# Designing a minibinder for a lipocalin-like domain

How can a small protein grip a surface where exposed strand backbone, greasy aromatic rings and charges of both signs lie side by side? Each calls for a different chemical partner. That is the problem posed by this site on a lipocalin-like domain-containing protein from Lishizhenia.

Target sequence: MRALYFTLLLLFLGGCEQSKLTQLKENLSGTWEVYDNNGNLFFREKWYTQDEKFLGEGQRFKNDELVFTEHIELKKMGKELFYVVEDVNPDPTSFKVLSYSSQEFLAENENNSFPKYIHYIIAPDSIHAIVYGNGDTMRFNMHRVN

Starting binder, 68 residues: MEFDPNKDAANPTVEQAAVVLRFYIAGGLKEFLPADTKEEVIEELEELFGKEEVEELQKEYPELFERL

All structures and outcomes here are computed, with none measured at the bench. Each variant is built from, and compared with, the best design so far, called the reference.

## 1. E31A

Does E31A leave the binder's affinity unchanged?

Prediction: No, modelled affinity increases.

In a binder loop, E31 rests against target F43 and F68 but lies close to the negative E70. Alanine touches all three, although a backbone hydrogen bond to target R60 is lost. Relief of charge repulsion probably explains the gain. This variant becomes the reference.

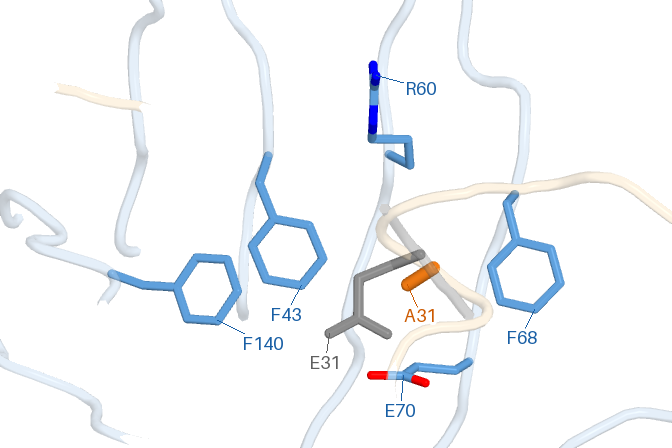
E31A near target F43, R60, F68 and E70, with the old side chain gray, the new one orange and target residues blue. In every panel, a dashed line is a polar contact in that particular model; some don't hold up in repeat predictions, and the text doesn't count them.

## 2. P34V

If P34V were adopted, would it be worth keeping for binding?

Prediction: Not especially; expected binding barely changes.

At this loop position, valine meets target R60, V67 and F68 just as proline does, suggesting that either small nonpolar side chain serves. Binder A31 loses its contact with target E70. The reference keeps proline.

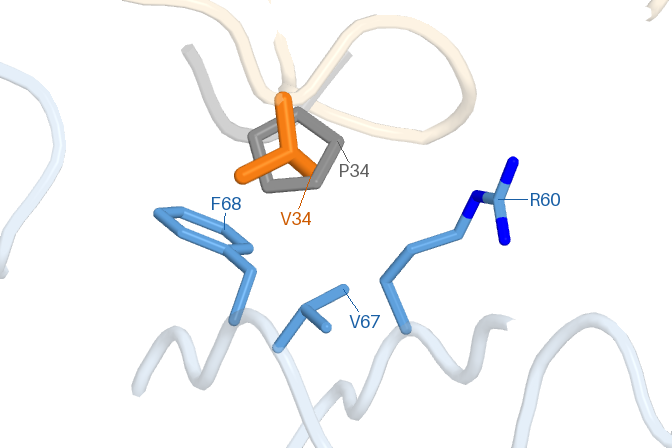
P34V beside target R60, V67 and F68.

## 3. P5F+N6D

How does P5F+N6D alter the interaction with the target?

Prediction: The computed interaction is greatly enhanced.

Both replacements lie in the binder's first helix. Proline touches target F42 and F140, while phenylalanine also reaches V34 and D36 and forms a backbone hydrogen bond with R139. At position 6, aspartate gives up asparagine's bond to the backbone of target Y35 and engages N141 more fully. This variant alone cannot divide the credit, and both replacements enter the reference.

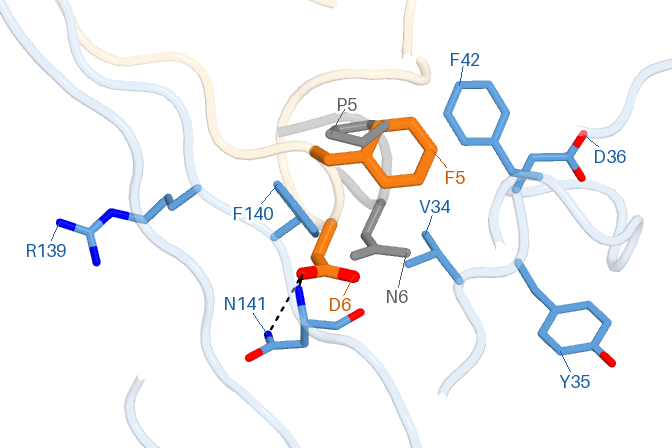
P5F+N6D among target V34, Y35, D36, F42, R139, F140 and N141.

## 4. F32Y+E47K

Is binding gained or reduced with F32Y+E47K?

Prediction: Sharply reduced in the model.

In the binder's loop, tyrosine keeps target F42 but trades M138 for F43 and F140. In the third helix, E47K turns a salt bridge with target K62 into a meeting of positive charges. Repulsion is a plausible cause, though the added hydroxyl may also matter. Neither replacement is kept.

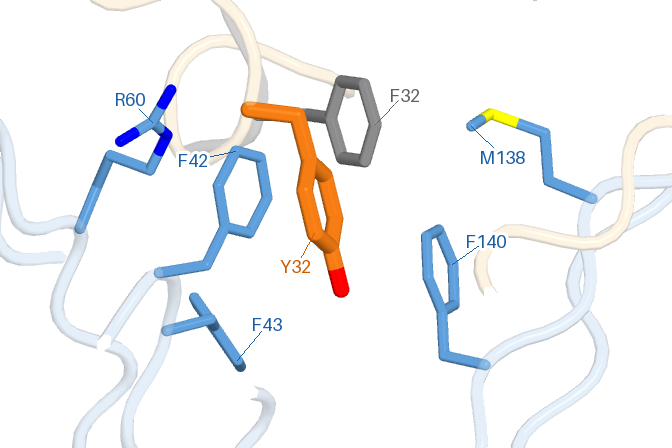
F32Y with target F42, F43, R60, M138 and F140.

## 5. F3V

Would F3V be a gain or a loss for binding?

Prediction: A large computed loss.

Binder F3 sits in a short strand, pairing its backbone with target T137 and R139 and laying its ring against M138. Valine preserves the hydrogen bonds but no longer reaches M138, and binder F23 loses touch with target V131. Strand pairing apparently needs the support of side-chain packing. F3 stays.

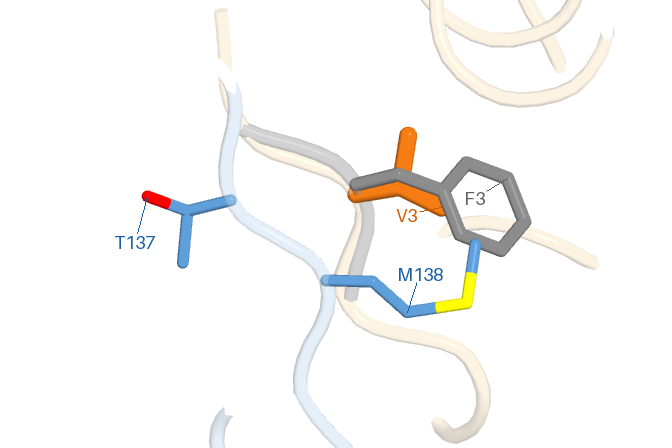
F3V next to target T137 and M138.

## 6. F5P

Does F5P leave affinity intact?

Prediction: No, modelled affinity drops steeply.

The restored proline makes no lasting target contact, forfeiting both the ring's packing and the backbone bond to target R139. The binder's strand also shifts, with M1 leaving target G135 and T137 for F42 and F140. Because D6 is still present, this variant isolates the importance of F5, which the reference retains.

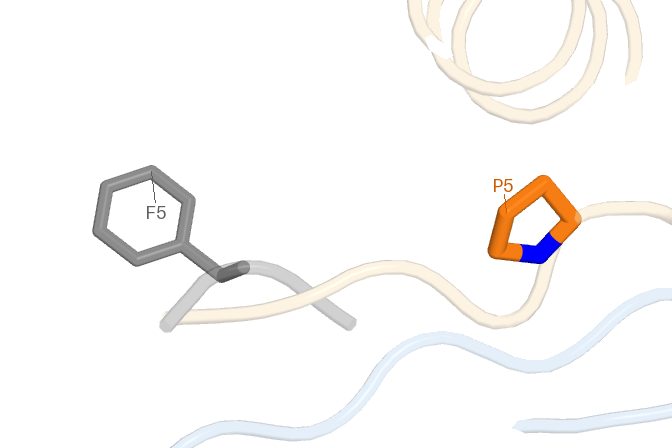
F5P, with the old binder laid onto the new pose and no target residue near enough to draw.

## 7. A10Q+F23K

Would A10Q+F23K be worth keeping for binding?

Prediction: No, expected binding declines severely.

Loop residue A10 touches target N37, which glutamine only grazes. In the second helix, F23 lies against target F114, P115, V131 and M138. Lysine keeps only F114 of these and forms a salt bridge with target D136, while binder R22 loses its own bridge there and A26 loses its target contact. Lysine may disturb its neighbours, but its effect cannot be separated from glutamine's. Both are dropped.

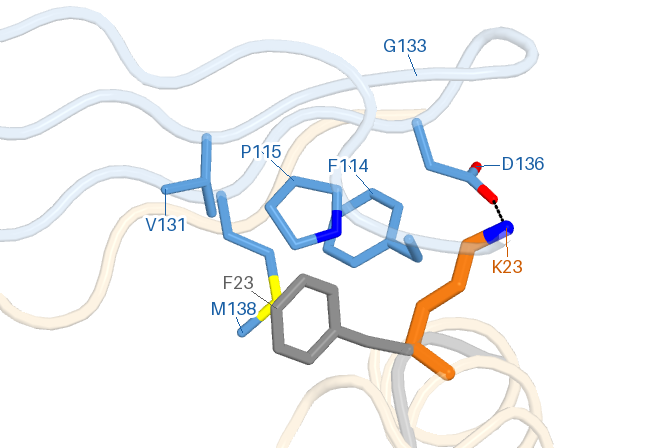
F23K among target F114, P115, V131, D136 and M138.

## 8. F23L+A31P

What does F23L+A31P do to the interaction?

Prediction: It leaves the computed interaction about the same.

Leucine retains target F114 and M138, gives up P115 and V131, and adds D136. Proline keeps target F68 and exchanges F43 for E70. Binder A26 again parts from target F114. At least in this pairing, position 23 seems not to need a ring. The reference is unchanged.

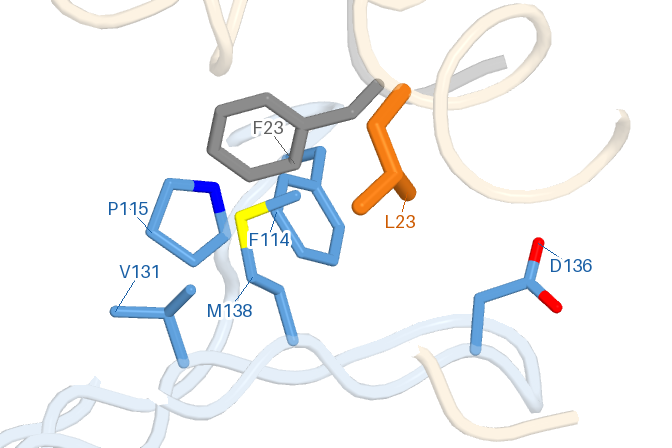
F23L facing target F114, P115, V131, D136 and M138.

## 9. E2I

Is binding gained or reduced with E2I?

Prediction: Neither; it is essentially unchanged in the model.

In the binder's strand, E2 touches target T137 and forms a salt bridge with R139. Isoleucine keeps only the T137 contact. Binder D4 takes over the bridge, which may compensate, although binder K7 now sits near the positive R139. The reference keeps E2.

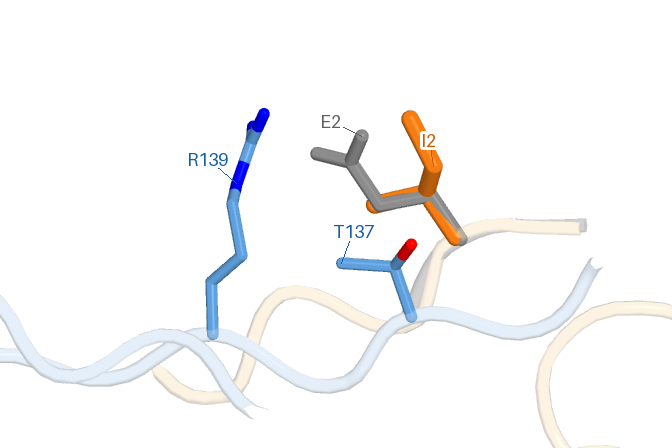
E2I alongside target T137 and R139.

## 10. F5N

Would F5N be a gain or a loss for binding?

Prediction: A heavy modelled loss.

Asparagine leaves the patch formed by target V34, D36, F42 and F140, loses the backbone bond with R139, and hydrogen-bonds to D136 instead. The binder's strand shifts as it does with proline. A small polar side chain seems unable to anchor this segment, so F5 remains.

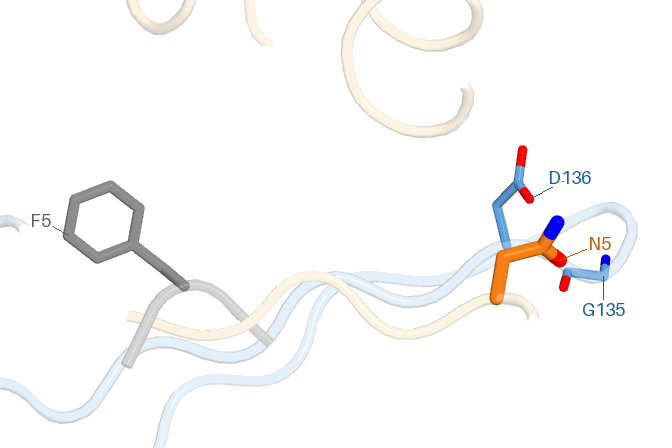
F5N near target G135 and D136, with the old binder laid onto the new pose.

## 11. F5Y

Does F5Y leave affinity intact?

Prediction: Yes, computed affinity is about the same.

Tyrosine preserves the packing against target V34, F42 and F140 and the backbone bond with R139. The contact with target D36 lapses, as does that between binder P34 and target F68. The shared aromatic ring is probably what counts. With no clear gain, the reference stands.

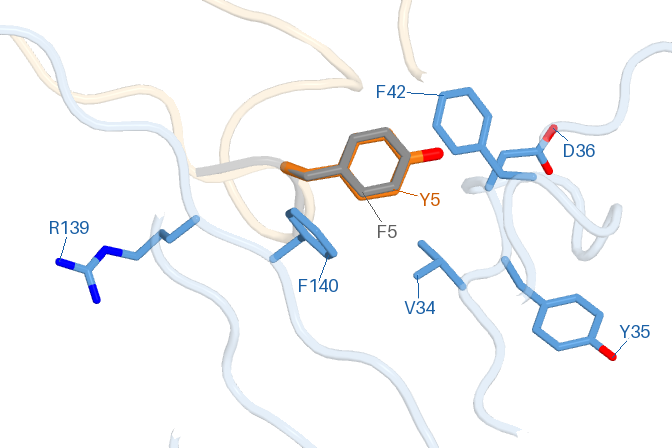
F5Y among target V34, D36, F42, R139 and F140.

## 12. E2W

If E2W were adopted, would binding benefit?

Prediction: No, expected binding falls a long way.

Tryptophan abandons target T137 and R139 for V34, D36 and F42, the patch that binder F5 covers in the reference. Binder M1 loses its backbone bonds with target G135 and T137, and F3 loses its bond with T137. The large ring may pull the strand out of alignment. It is not kept.

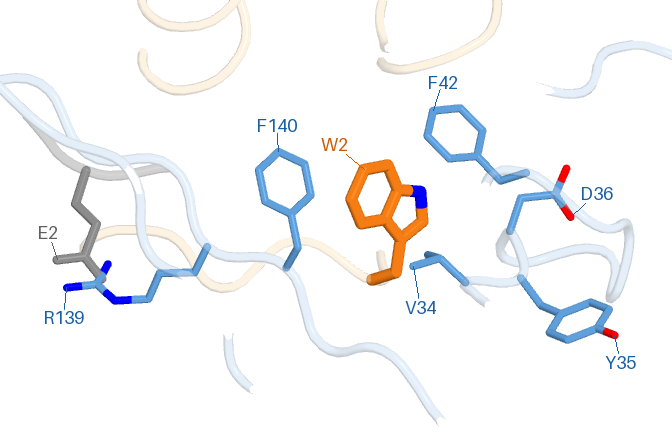
E2W with target V34, D36, F42, R139 and F140, the old binder overlaid on the new pose.

## 13. E2M

How does E2M alter the interaction?

Prediction: The modelled interaction is greatly diminished.

Methionine moves to the same patch as tryptophan, and the same backbone bonds disappear. Losing the charge is unlikely to be the whole cause, since isoleucine is tolerated. Isoleucine's branched shape favors strands and may help it stay in place where these longer nonpolar side chains do not. E2 stays.

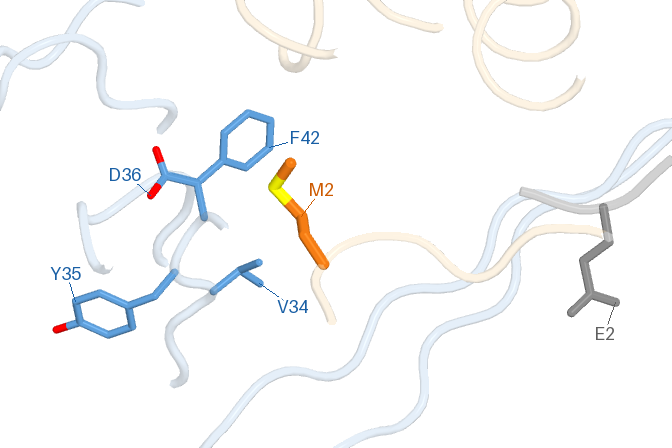
E2M near target V34, Y35, D36 and F42, the old binder overlaid on the new pose.

## 14. F23G

Is binding gained or reduced with F23G?

Prediction: Gained, according to the model.

Glycine sheds the ring's packing and only brushes target F114. Elsewhere, binder V19 reaches target M138, L29 reaches target F114, and the A31 backbone bonds to target R60, while D6 loses its bond to the backbone of target N141. Removing bulk may let neighbours settle closer, though the contacts do not fully explain the gain. F23G joins the reference.

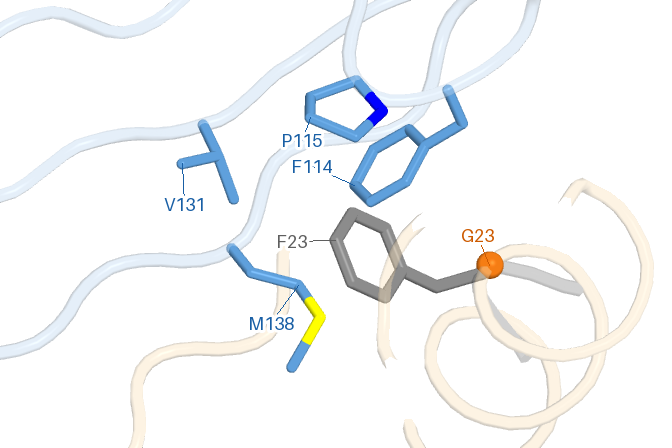
F23G opposite target F114, P115, V131 and M138.

## 15. A26G

Would A26G be a gain or a loss for binding?

Prediction: Neither; computed binding holds roughly steady.

In the second helix, alanine leans on target F114. Glycine replaces that packing with a backbone hydrogen bond to the same residue, apparently an even trade. The reference retains A26.

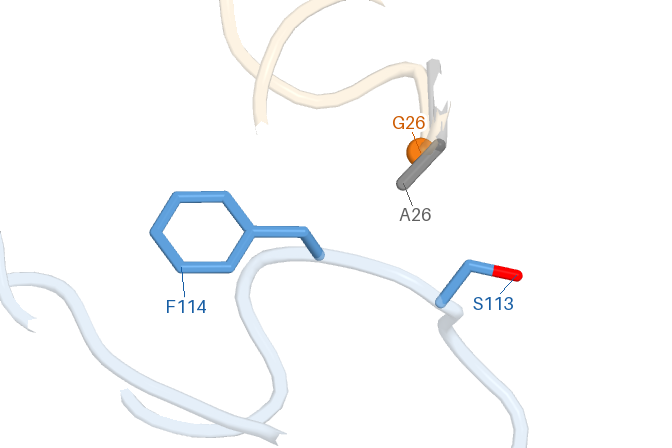
A26G beside target S113 and F114.

## 16. M1L

Does M1L leave affinity intact?

Prediction: No, modelled affinity drops.

At the start of the strand, leucine keeps the backbone pairing with target G135 and T137 but loses a hydrogen bond to D136. Binder A10 and V19 lose contact with target N37 and M138, respectively, while D6 regains its bond to the backbone of target N141. These scattered changes point to no single cause. M1 is retained.

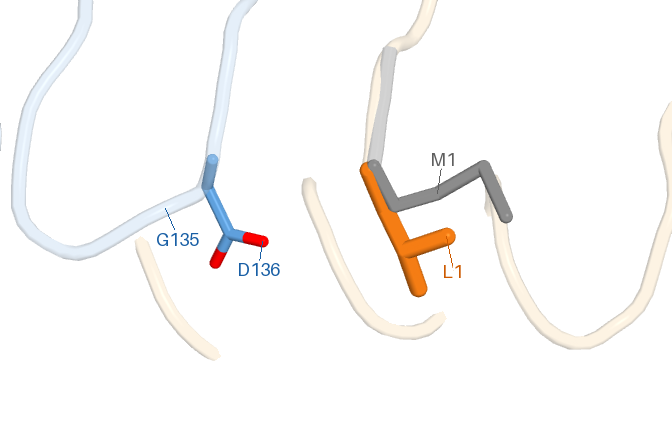
M1L near target G135 and D136.

## What this target wants from a binder

The best design carries P5F+N6D+F23G+E31A. It is predicted to bind far better than the starting binder, and its interface is modelled with confidence.

Final sequence: MEFDFDKDAANPTVEQAAVVLRGYIAGGLKAFLPADTKEEVIEELEELFGKEEVEELQKEYPELFERL

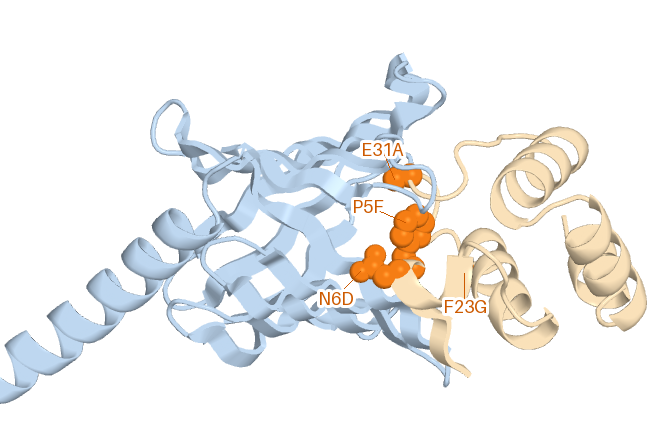
The final complex, with the target pale blue, the binder pale orange and side chains that differ from the start as orange spheres.

The predictions favor a binder strand paired with target G135, T137 and R139 and supported by two aromatic anchors. One is F3, against target M138. The other is phenylalanine or tyrosine at position 5, against target V34, F42 and F140. They prefer methionine to leucine at position 1 and accept glutamate or isoleucine at position 2.

Farther along, they favor a small, uncharged residue at position 31 near target E70, and accept proline or valine at 34. Glycine does best among the residues tried at 23, with binder V19, A26 and L29 covering target M138 and F114 between them. The favored design also keeps binder R22 opposite target D136, and binder E44 and E47 opposite target K62, although no variant tests those bridges alone.

The predictions argue against valine at 3, proline or asparagine at 5, and tryptophan or methionine at 2. F32Y+E47K and A10Q+F23K are disfavored as pairs, with the share of each replacement unresolved.